# Recognition of a MazG-like domain by a nanobody

The target is an NTP pyrophosphohydrolase MazG-like domain-containing protein from Pasteurellaceae.

Target sequence: MQQLIKNIEQWAENRNLINGSTPQKQMLKLMEEFGELCGGIARNNPEMIKDAIGDCFVVLVILRKQCKLDEELVYDIHCDNFQDYITSVISSLAQINESLGWDNITVECEISAVVGWLDYIAEYYNLNFQDCIAHAYDQIKDRKGKMIDGVFVKEEDL

Starting nanobody, numbered sequentially along the chain: QVQLVESGGGLVQAGGSLRLSCAASRRLDGVLLNAWFRQAPGKEREFVAKIFVARGVRTYGDSVKGRFTISRDNAEYLVYLQMDSLKPEDTAVYYCAAYVVNKDGGRYSRYLYWGQGTQVTVSS

Predicted structure:
Amino acid sequence: MQQLIKNIEQWAENRNLINGSTPQKQMLKLMEEFGELCGGIARNNPEMIKDAIGDCFVVLVILRKQCKLDEELVYDIHCDNFQDYITSVISSLAQINESLGWDNITVECEISAVVGWLDYIAEYYNLNFQDCIAHAYDQIKDRKGKMIDGVFVKEEDL
Amino acid sequence: QVQLVESGGGLVQAGGSLRLSCAASRRLDGVLLNAWFRQAPGKEREFVAKIFVARGVRTYGDSVKGRFTISRDNAEYLVYLQMDSLKPEDTAVYYCAAYVVNKDGGRYSRYLYWGQGTQVTVSS
């Protein structure tokens, strides 16, 4: 787990995503990836769920680094009903967005809560959380491109 | 109207131990995590330790890892910080915190409570 996080941070640093983009732009990406997770859940499609869990985690690691949260990422699984994921995660995402630039304690706590939900959703669908993350990293690790106006643009879209 | 109250601070010699306690003025349901922070004179508030309530997952600041232990008594709603192998650099005011997330009628409410702090002084 911690090595995957370091690899994602290094990948993002090498592409100037940490200092060359903003937490606000990263939040938009997070909303996109969470939407894909919801789409996978709505369709009961484990492959879509696996991809989206990994992508959400990558985005959260980058956001955390942009906010200069240098502590070890630690999370816990919520004990709520699985069916509460939509309300609970939406509430956490709103709180993260509202707290950017103001309250890093809240940002860290709510990021950890979202990561806890990602782990729980993975378990619910009989997926391995670390495998989801490794899959997402494997897909981005050799991706090339550059920053344009705070957005990483893949080489193929230039 | 929840108040967090720290206790157990004091003067101790280097290499010694102290146990800090944190109590809430009333039962806190919906605690997501408890944490300890410290602030030395002229320095920014520093993270010390946190514990997530559901599975009891713990993490520590690099400067205290291996020496300090956070724990929670769920029945009594008490949070502890066991501090061993104390150093003069550990001298600070120690604050407990509780991050609470409540669900009421489909609405989430969030509260970050802080204690007033307790002084820990480690002499050479």

All structures and binding effects described here come from computation rather than measurement.

## Mutant 1: F52L

With F52L, predicted affinity decreases sharply from that of the starting design. Phe52, in the binder's CDR2, lies against the target's loop residues Val74, Tyr75 and Asp76 and the helical Ser112. The leucine mutant has no reliable docking arrangement, which suggests that a smaller aliphatic group cannot replace the broad, flat ring.

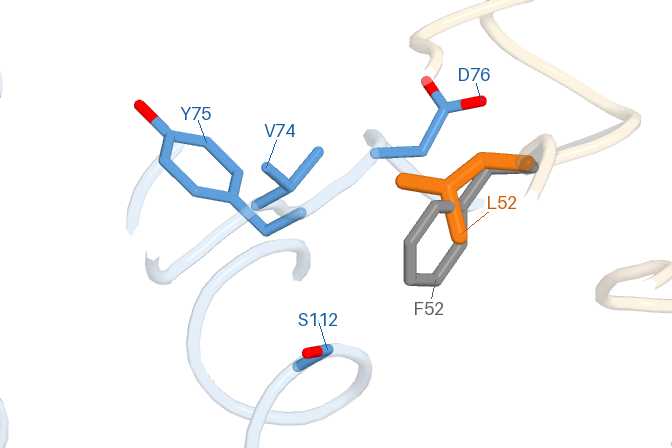
F52L laid onto the earlier pose near target Val74, Tyr75, Asp76 and Ser112, with the old side chain gray, the new one orange and target residues blue. In every panel, a dashed line is a polar contact in that particular model; the discussion ignores those that don't recur across predictions.

## Mutant 2: F52W, R55K, Y108W

Computed binding goes down when F52W, R55K and Y108W are combined. The nanobody docks differently, with Trp52 against the target's Glu71, Ile105, Glu108 and Cys109. In CDR2, Lys55 pairs with target Glu72, whereas Arg55 formed a salt bridge and backbone hydrogen bond to Asp76. In CDR3, Trp108 only grazes target Gln95, leaving the helical Thr87, Ser88 and Ser91 that Tyr108 covered. No single edit can be blamed.

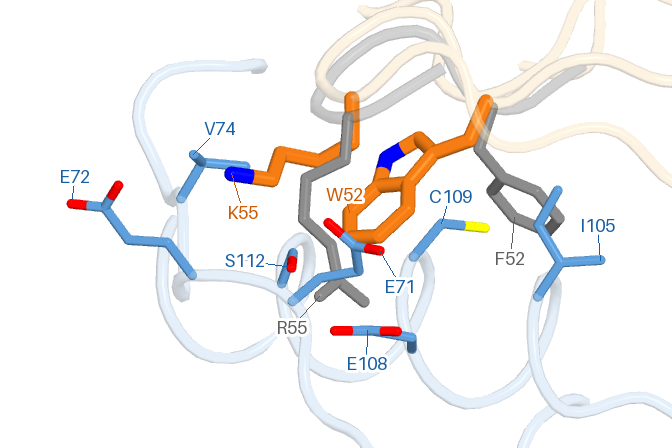
F52W and R55K, with the old binder laid onto the new pose, near target Glu71, Glu72, Val74, Ile105, Glu108 and Cys109.

## Mutant 3: R55D

The modelled interface deteriorates greatly with R55D. A carboxylate replaces the binder arginine that paired with target Asp76, and no dependable pose emerges. Repulsion between like charges is a plausible cause.

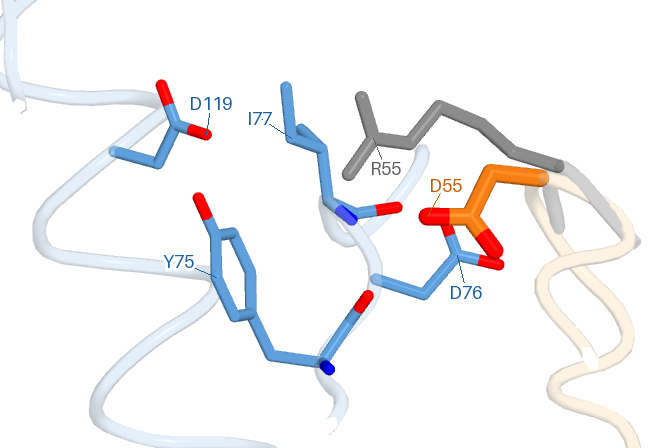
R55D laid onto the earlier pose near target Tyr75, Asp76, Ile77 and Asp119.

## Mutant 4: L32V, L33F, Y99L

Together, L32V, L33F and Y99L make predicted affinity decrease steeply. Beforehand, Leu32 and Leu33 of CDR1 touch the target's His78 and Cys109, respectively, while Tyr99 of CDR3 rests on Cys109 and hydrogen-bonds to Glu110. The edits reshape both CDR1 contacts and remove the hydrogen-bonding hydroxyl. The mutant cannot be placed with confidence, and their effects cannot be separated.

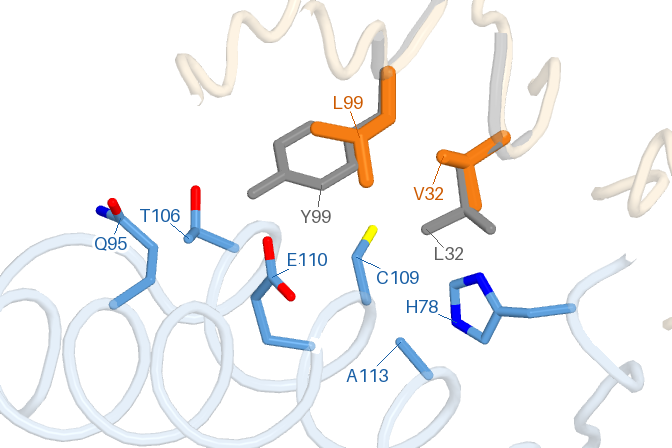
Y99L and L32V laid onto the earlier pose near target His78, Thr106, Cys109, Glu110 and Ala113.

## Mutant 5: L33Q, R58T

L33Q with R58T makes computed binding go up substantially. The binder's Gln33 contacts target Cys109 as leucine did, and CDR2 position 58 has no persistent contact before or after. Elsewhere, binder Thr59 gains a hydrogen bond to target Glu72, while Val57 leaves target Val74 and Arg110 loses its bond to target Ser92. These small changes do not readily explain so large a gain. Both edits enter the running best.

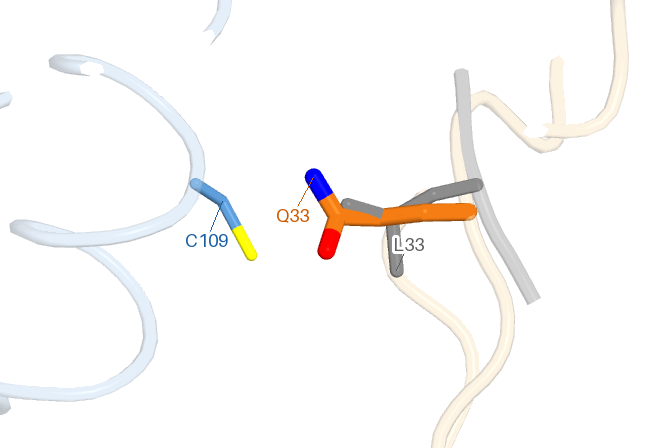
L33Q beside target Cys109.

## Mutant 6: Q33L, S109I

Under Q33L and S109I, the modelled interface deteriorates markedly. The restored Leu33 still meets target Cys109, and the binder's own position 109, in CDR3, makes no lasting contact in either form. The hydrogen bond from binder Thr59 to target Glu72 disappears, along with some CDR2 packing, although other contacts form. Polar glutamine may suit position 33 better, but the isoleucine could also be responsible.

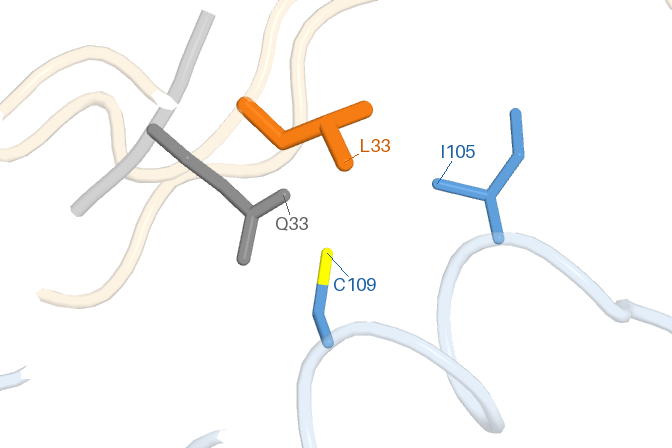
Q33L near target Ile105 and Cys109.

## Mutant 7: L32F

Predicted affinity increases with L32F. Leu32 touched His78 in the target's loop, whereas the phenylalanine settles on the helical Ala113. Binder Val57 also meets target Asp76, and binder Arg110 recovers its hydrogen bond to Ser92. The larger ring probably covers nonpolar surface that leucine could not reach. Phe32 joins the running best.

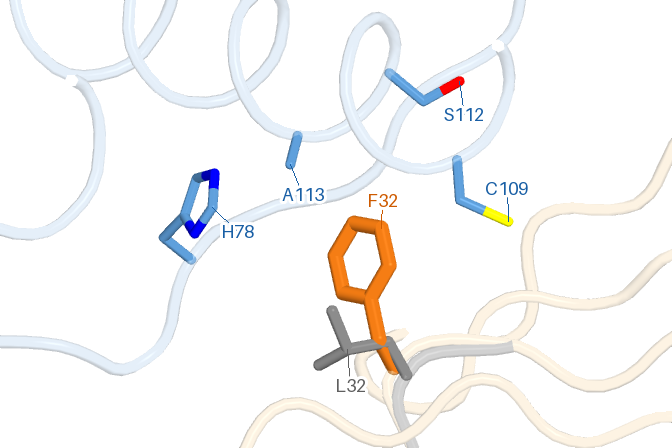
L32F near target His78, Cys109, Ser112 and Ala113.

## Mutant 8: F52Y

F52Y makes computed binding go down. The binder's new hydroxyl hydrogen-bonds to target Ser112, and the ring keeps Val74 and Asp76 but loses Tyr75. Binder Ala54 gains a backbone bond to Asp76 as Val57 leaves that residue. The added bonds apparently fail to repay the altered packing and the cost of taking a hydroxyl out of water.

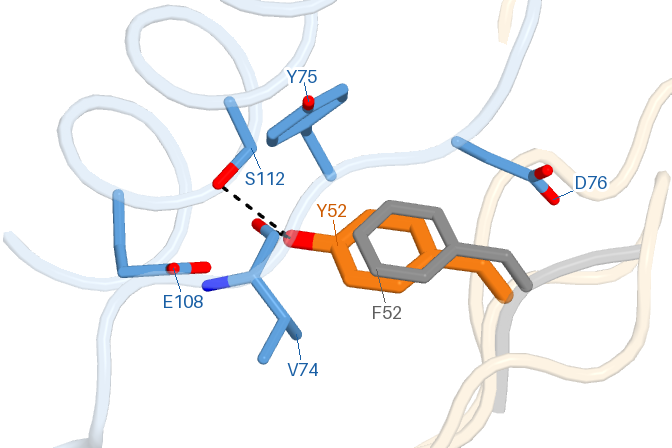
F52Y among target Val74, Tyr75, Asp76, Glu108 and Ser112.

## Mutant 9: V57T, Y108L, R110K

A large decrease in predicted affinity follows V57T, Y108L and R110K. Binder position 57 moves from target Asp76 to Val74, and Leu108 only skims the helix that tyrosine covered. In CDR3, Lys110 keeps arginine's salt bridge to target Glu110 and hydrogen bond to Ser92, but loses Ser91 and Gln95. Thinner coverage of this helix may explain the loss, though no edit is isolated.

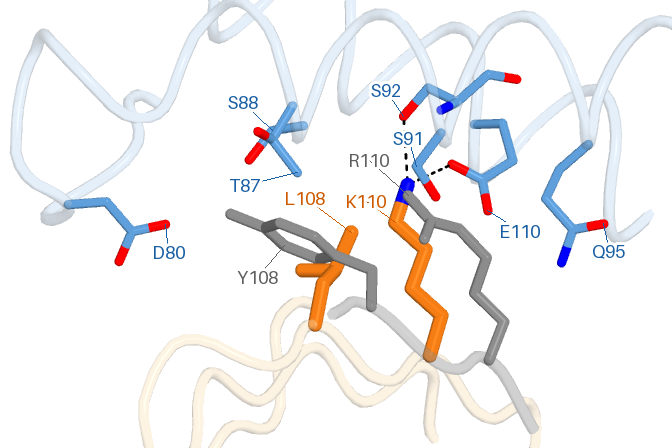
R110K and Y108L near target Thr87, Ser88, Ser91, Ser92, Gln95 and Glu110.

## Mutant 10: F32M, K50Y

The modelled interface deteriorates with F32M and K50Y. The binder's Met32 retains target Ala113 and adds Cys109. In CDR2, Lys50 formed salt bridges with target Glu71 and Glu108, whereas Tyr50 merely lies against them. Leaving these acids without a countercharge is a likely cost, although the methionine may contribute.

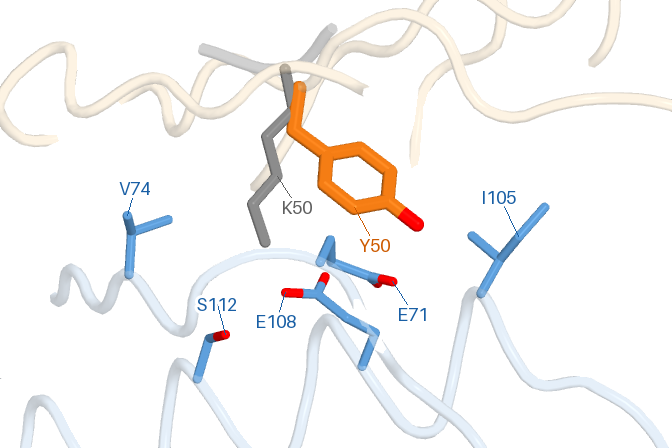
K50Y near target Glu71, Val74, Ile105, Glu108 and Ser112.

## Mutant 11: Y99W

Computed binding goes down a long way with Y99W. The binder's Tyr99 contacts target Thr106, Cys109 and Glu110 and hydrogen-bonds to the glutamate, while tryptophan keeps only Cys109. Binder Phe32 also loses Ala113, and Lys50 loses Glu71. The indole lacks the hydroxyl, and its bulk seems to disturb the surrounding fit.

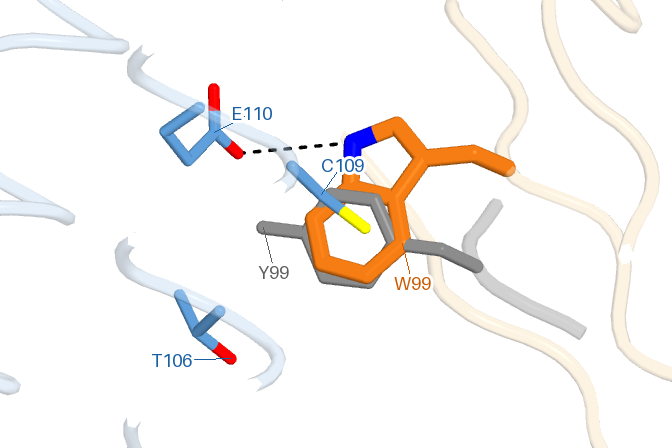
Y99W beside target Thr106, Cys109 and Glu110.

## Mutant 12: F52W

With F52W alone, predicted affinity decreases. The indole keeps target Val74 and Ser112 but exchanges the loop's Tyr75 and Asp76 for the helical Glu108 and Cys109. Binder Arg55 loses its backbone hydrogen bond to Asp76, and Val57 loses that residue too. Taken with leucine and tyrosine, this suggests a site closely matched to a plain phenyl ring.

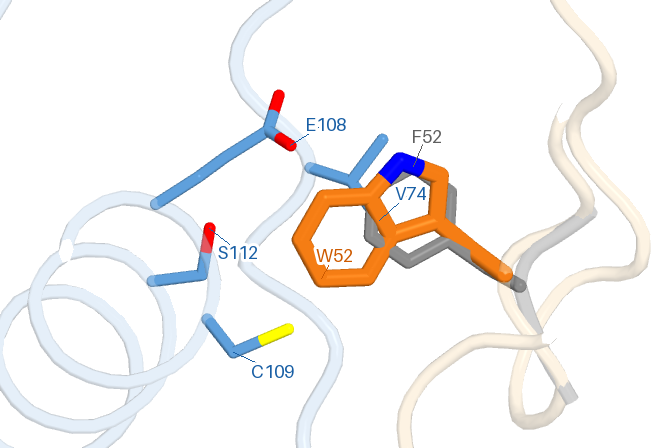
F52W, with the old binder laid onto the new pose, near target Val74, Glu108, Cys109 and Ser112.

## Mutant 13: G106T, Y108L, R110P

Combining G106T, Y108L and R110P in CDR3 makes the modelled interface deteriorate. The pose shifts, and none of the new residues holds a stable contact. Binder Gly106 only brushed target Thr87, but Tyr108 and Arg110 covered the helix from Thr87 to Gln95, and the arginine paired with target Glu110. Losing that coverage probably matters, and proline may also constrain the loop.

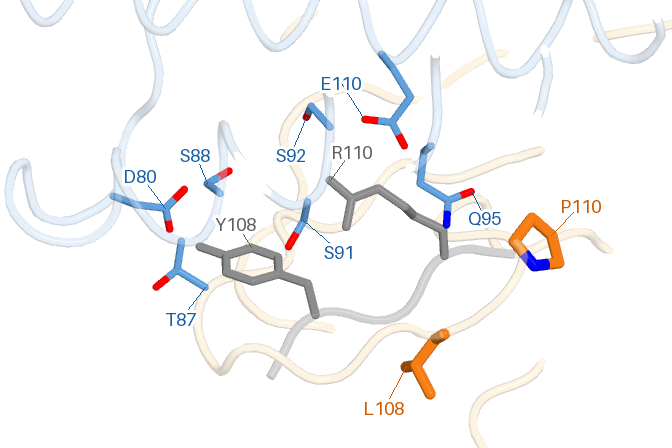
R110P and Y108L near target Thr87, Ser88, Ser91, Ser92, Gln95 and Glu110.

## Mutant 14: R110Q

R110Q causes a steep decrease in predicted affinity. The binder's arginine hydrogen-bonds to target Ser91 and Ser92, lies against Gln95 and pairs with Glu110. With the shorter, neutral glutamine, the docking becomes uncertain, perhaps because it cannot sustain this network. The contacts do not explain why this mutant fares worse than the one containing proline.

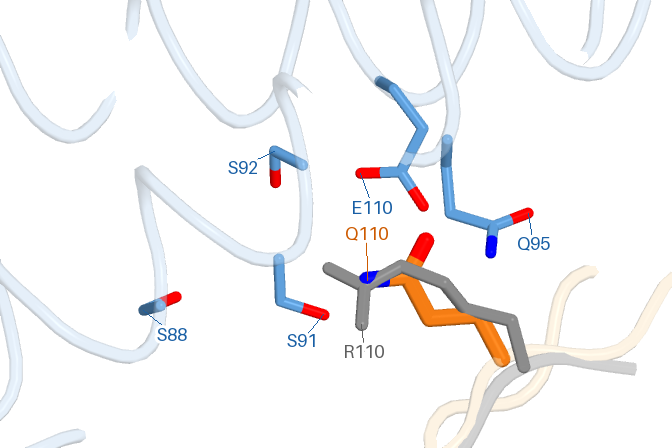
R110Q laid onto the earlier pose near target Ser88, Ser91, Ser92, Gln95 and Glu110.

## Mutant 15: G30N, A54R, S109T

Computed binding goes up with G30N, A54R and S109T. Binder positions 30, in CDR1, and 109 have no steady target partner before or after. In CDR2, Ala54 scarcely reached the target's loop, but Arg54 lies along Asp76 and Ile77 and forms a salt bridge with the aspartate. Binder Phe32 also spreads onto Asp76, Ile77 and His78. Fuller engagement of this loop is a plausible explanation, though credit cannot go to one edit. All three enter the running best.

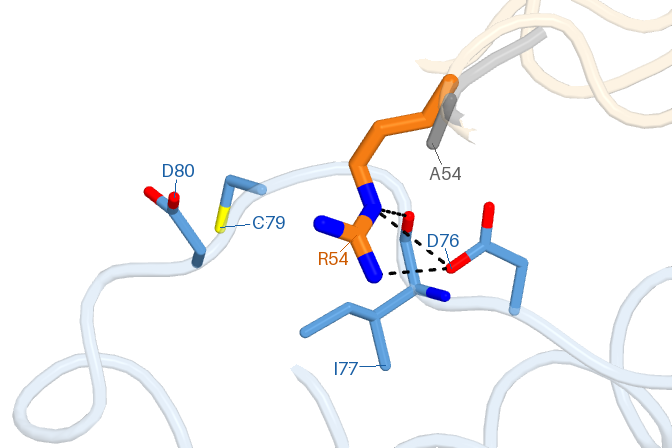
A54R near target Asp76, Ile77, Cys79 and Asp80.

## Mutant 16: F52W, R55S

When F52W accompanies R55S, the modelled interface deteriorates. The binder's Trp52 again trades target Tyr75 and Asp76 for Glu108 and Cys109, and Phe32 loses Asp76, His78 and Ala113. Ser55 keeps the backbone bond to Asp76 and replaces the salt bridge with a hydrogen bond. Since F52W was unfavorable alone, the serine's own effect remains unclear.

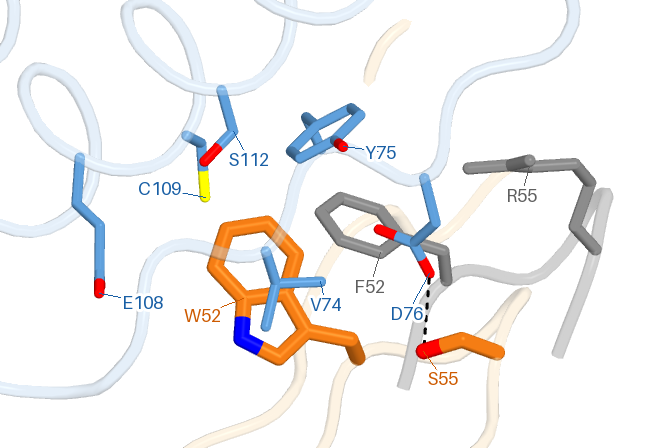
F52W and R55S near target Val74, Tyr75, Asp76, Glu108, Cys109 and Ser112.

## Mutant 17: R54F, R110H

Predicted affinity is essentially unchanged by R54F and R110H. The binder's Phe54 keeps target Ile77 and makes a backbone hydrogen bond to Asp76 in place of the salt bridge. His110 gives up Ser92 and the ionic pair with target Glu110, yet hydrogen-bonds to Ser91 and Glu110 and still touches Gln95. Unless the edits offset each other, neither charge seems essential when packing and hydrogen bonds persist. The running best keeps both arginines.

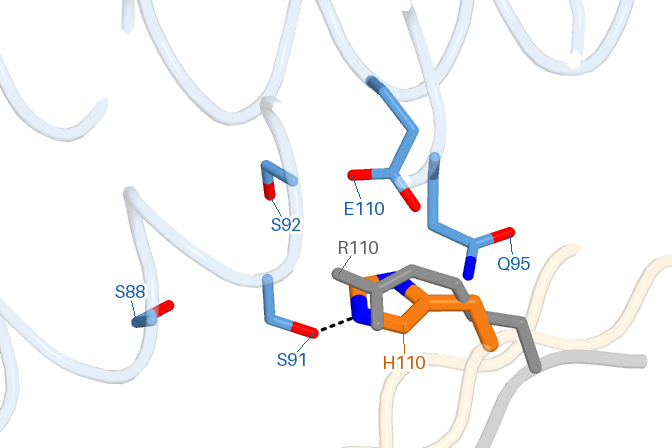
R110H near target Ser88, Ser91, Ser92, Gln95 and Glu110.

## Mutant 18: Y108Q

Computed binding holds about level with Y108Q. Like tyrosine, the binder's Gln108 covers target Thr87, Ser88 and Ser91. It adds hydrogen bonds to His78 and Ser88, while binder Arg110 loses its bond to Ser91. This polar surface appears to accept an amide as readily as a phenol. The edit is not carried forward.

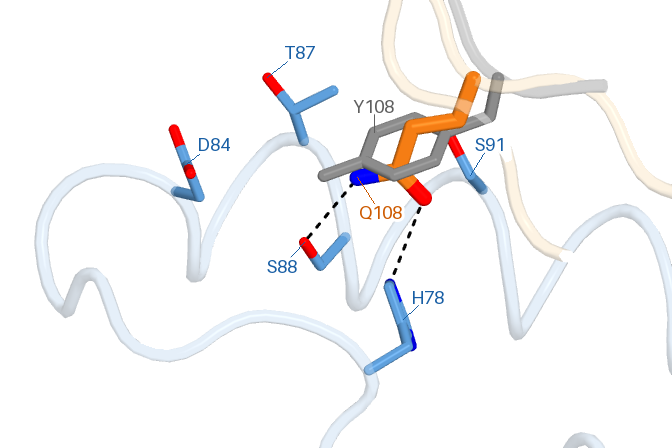
Y108Q near target His78, Asp84, Thr87, Ser88 and Ser91.

## What the target asks of a binder

The best design overall is mutant 15, which carries G30N, L32F, L33Q, A54R, R58T and S109T. Its interface is modelled with confidence, and its predicted affinity is far above that of the starting nanobody.

Final sequence: QVQLVESGGGLVQAGGSLRLSCAASRRLDNVFQNAWFRQAPGKEREFVAKIFVRRGVTTYGDSVKGRFTISRDNAEYLVYLQMDSLKPEDTAVYYCAAYVVNKDGGRYTRYLYWGQGTQVTVSS

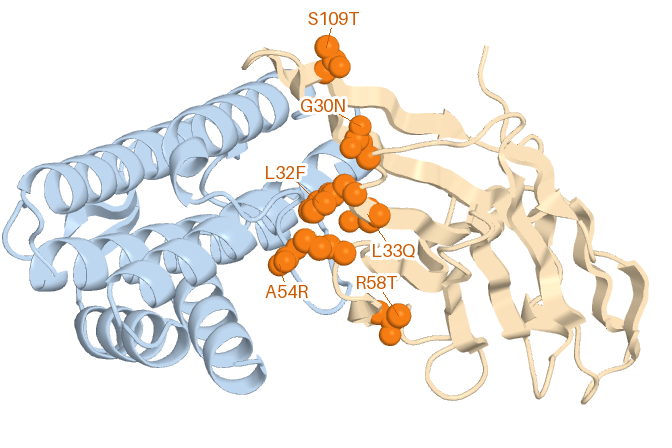
The final complex, with the target pale blue, the binder pale orange and side chains that differ from the start as orange spheres.

The predictions favor closely fitted aromatic rings in the binder: Phe52 between target Val74 to Asp76 and Ser112, Phe32 between that loop and Ala113, and Tyr99 over Cys109 with a hydrogen bond to Glu110. They also favor Gln33 together with Thr58, for reasons the contacts leave open. The framework's Phe37 and Trp114, with Leu112 of CDR3, cover target Ile105, though these positions are untested.

Around the rings, the favored design answers the target's acids with basic side chains: Lys50 for Glu108, Arg54 and Arg55 for Asp76, the untested Lys103 for Asp84, and Arg110 for Glu110. There is some latitude, since Phe54 and His110 are tolerated together. Binder position 108 accepts tyrosine or glutamine, both able to lie along the target's hydroxyl-rich helix.

The predictions argue against leucine, tyrosine or tryptophan at binder position 52, aspartate at 55, tryptophan at 99 and glutamine at 110. Tyrosine at 50 and leucine at 108 are also suspect, though both appear only alongside other edits. An added hydrogen bond or a larger ring brings no predicted benefit where it displaces packing that already fits.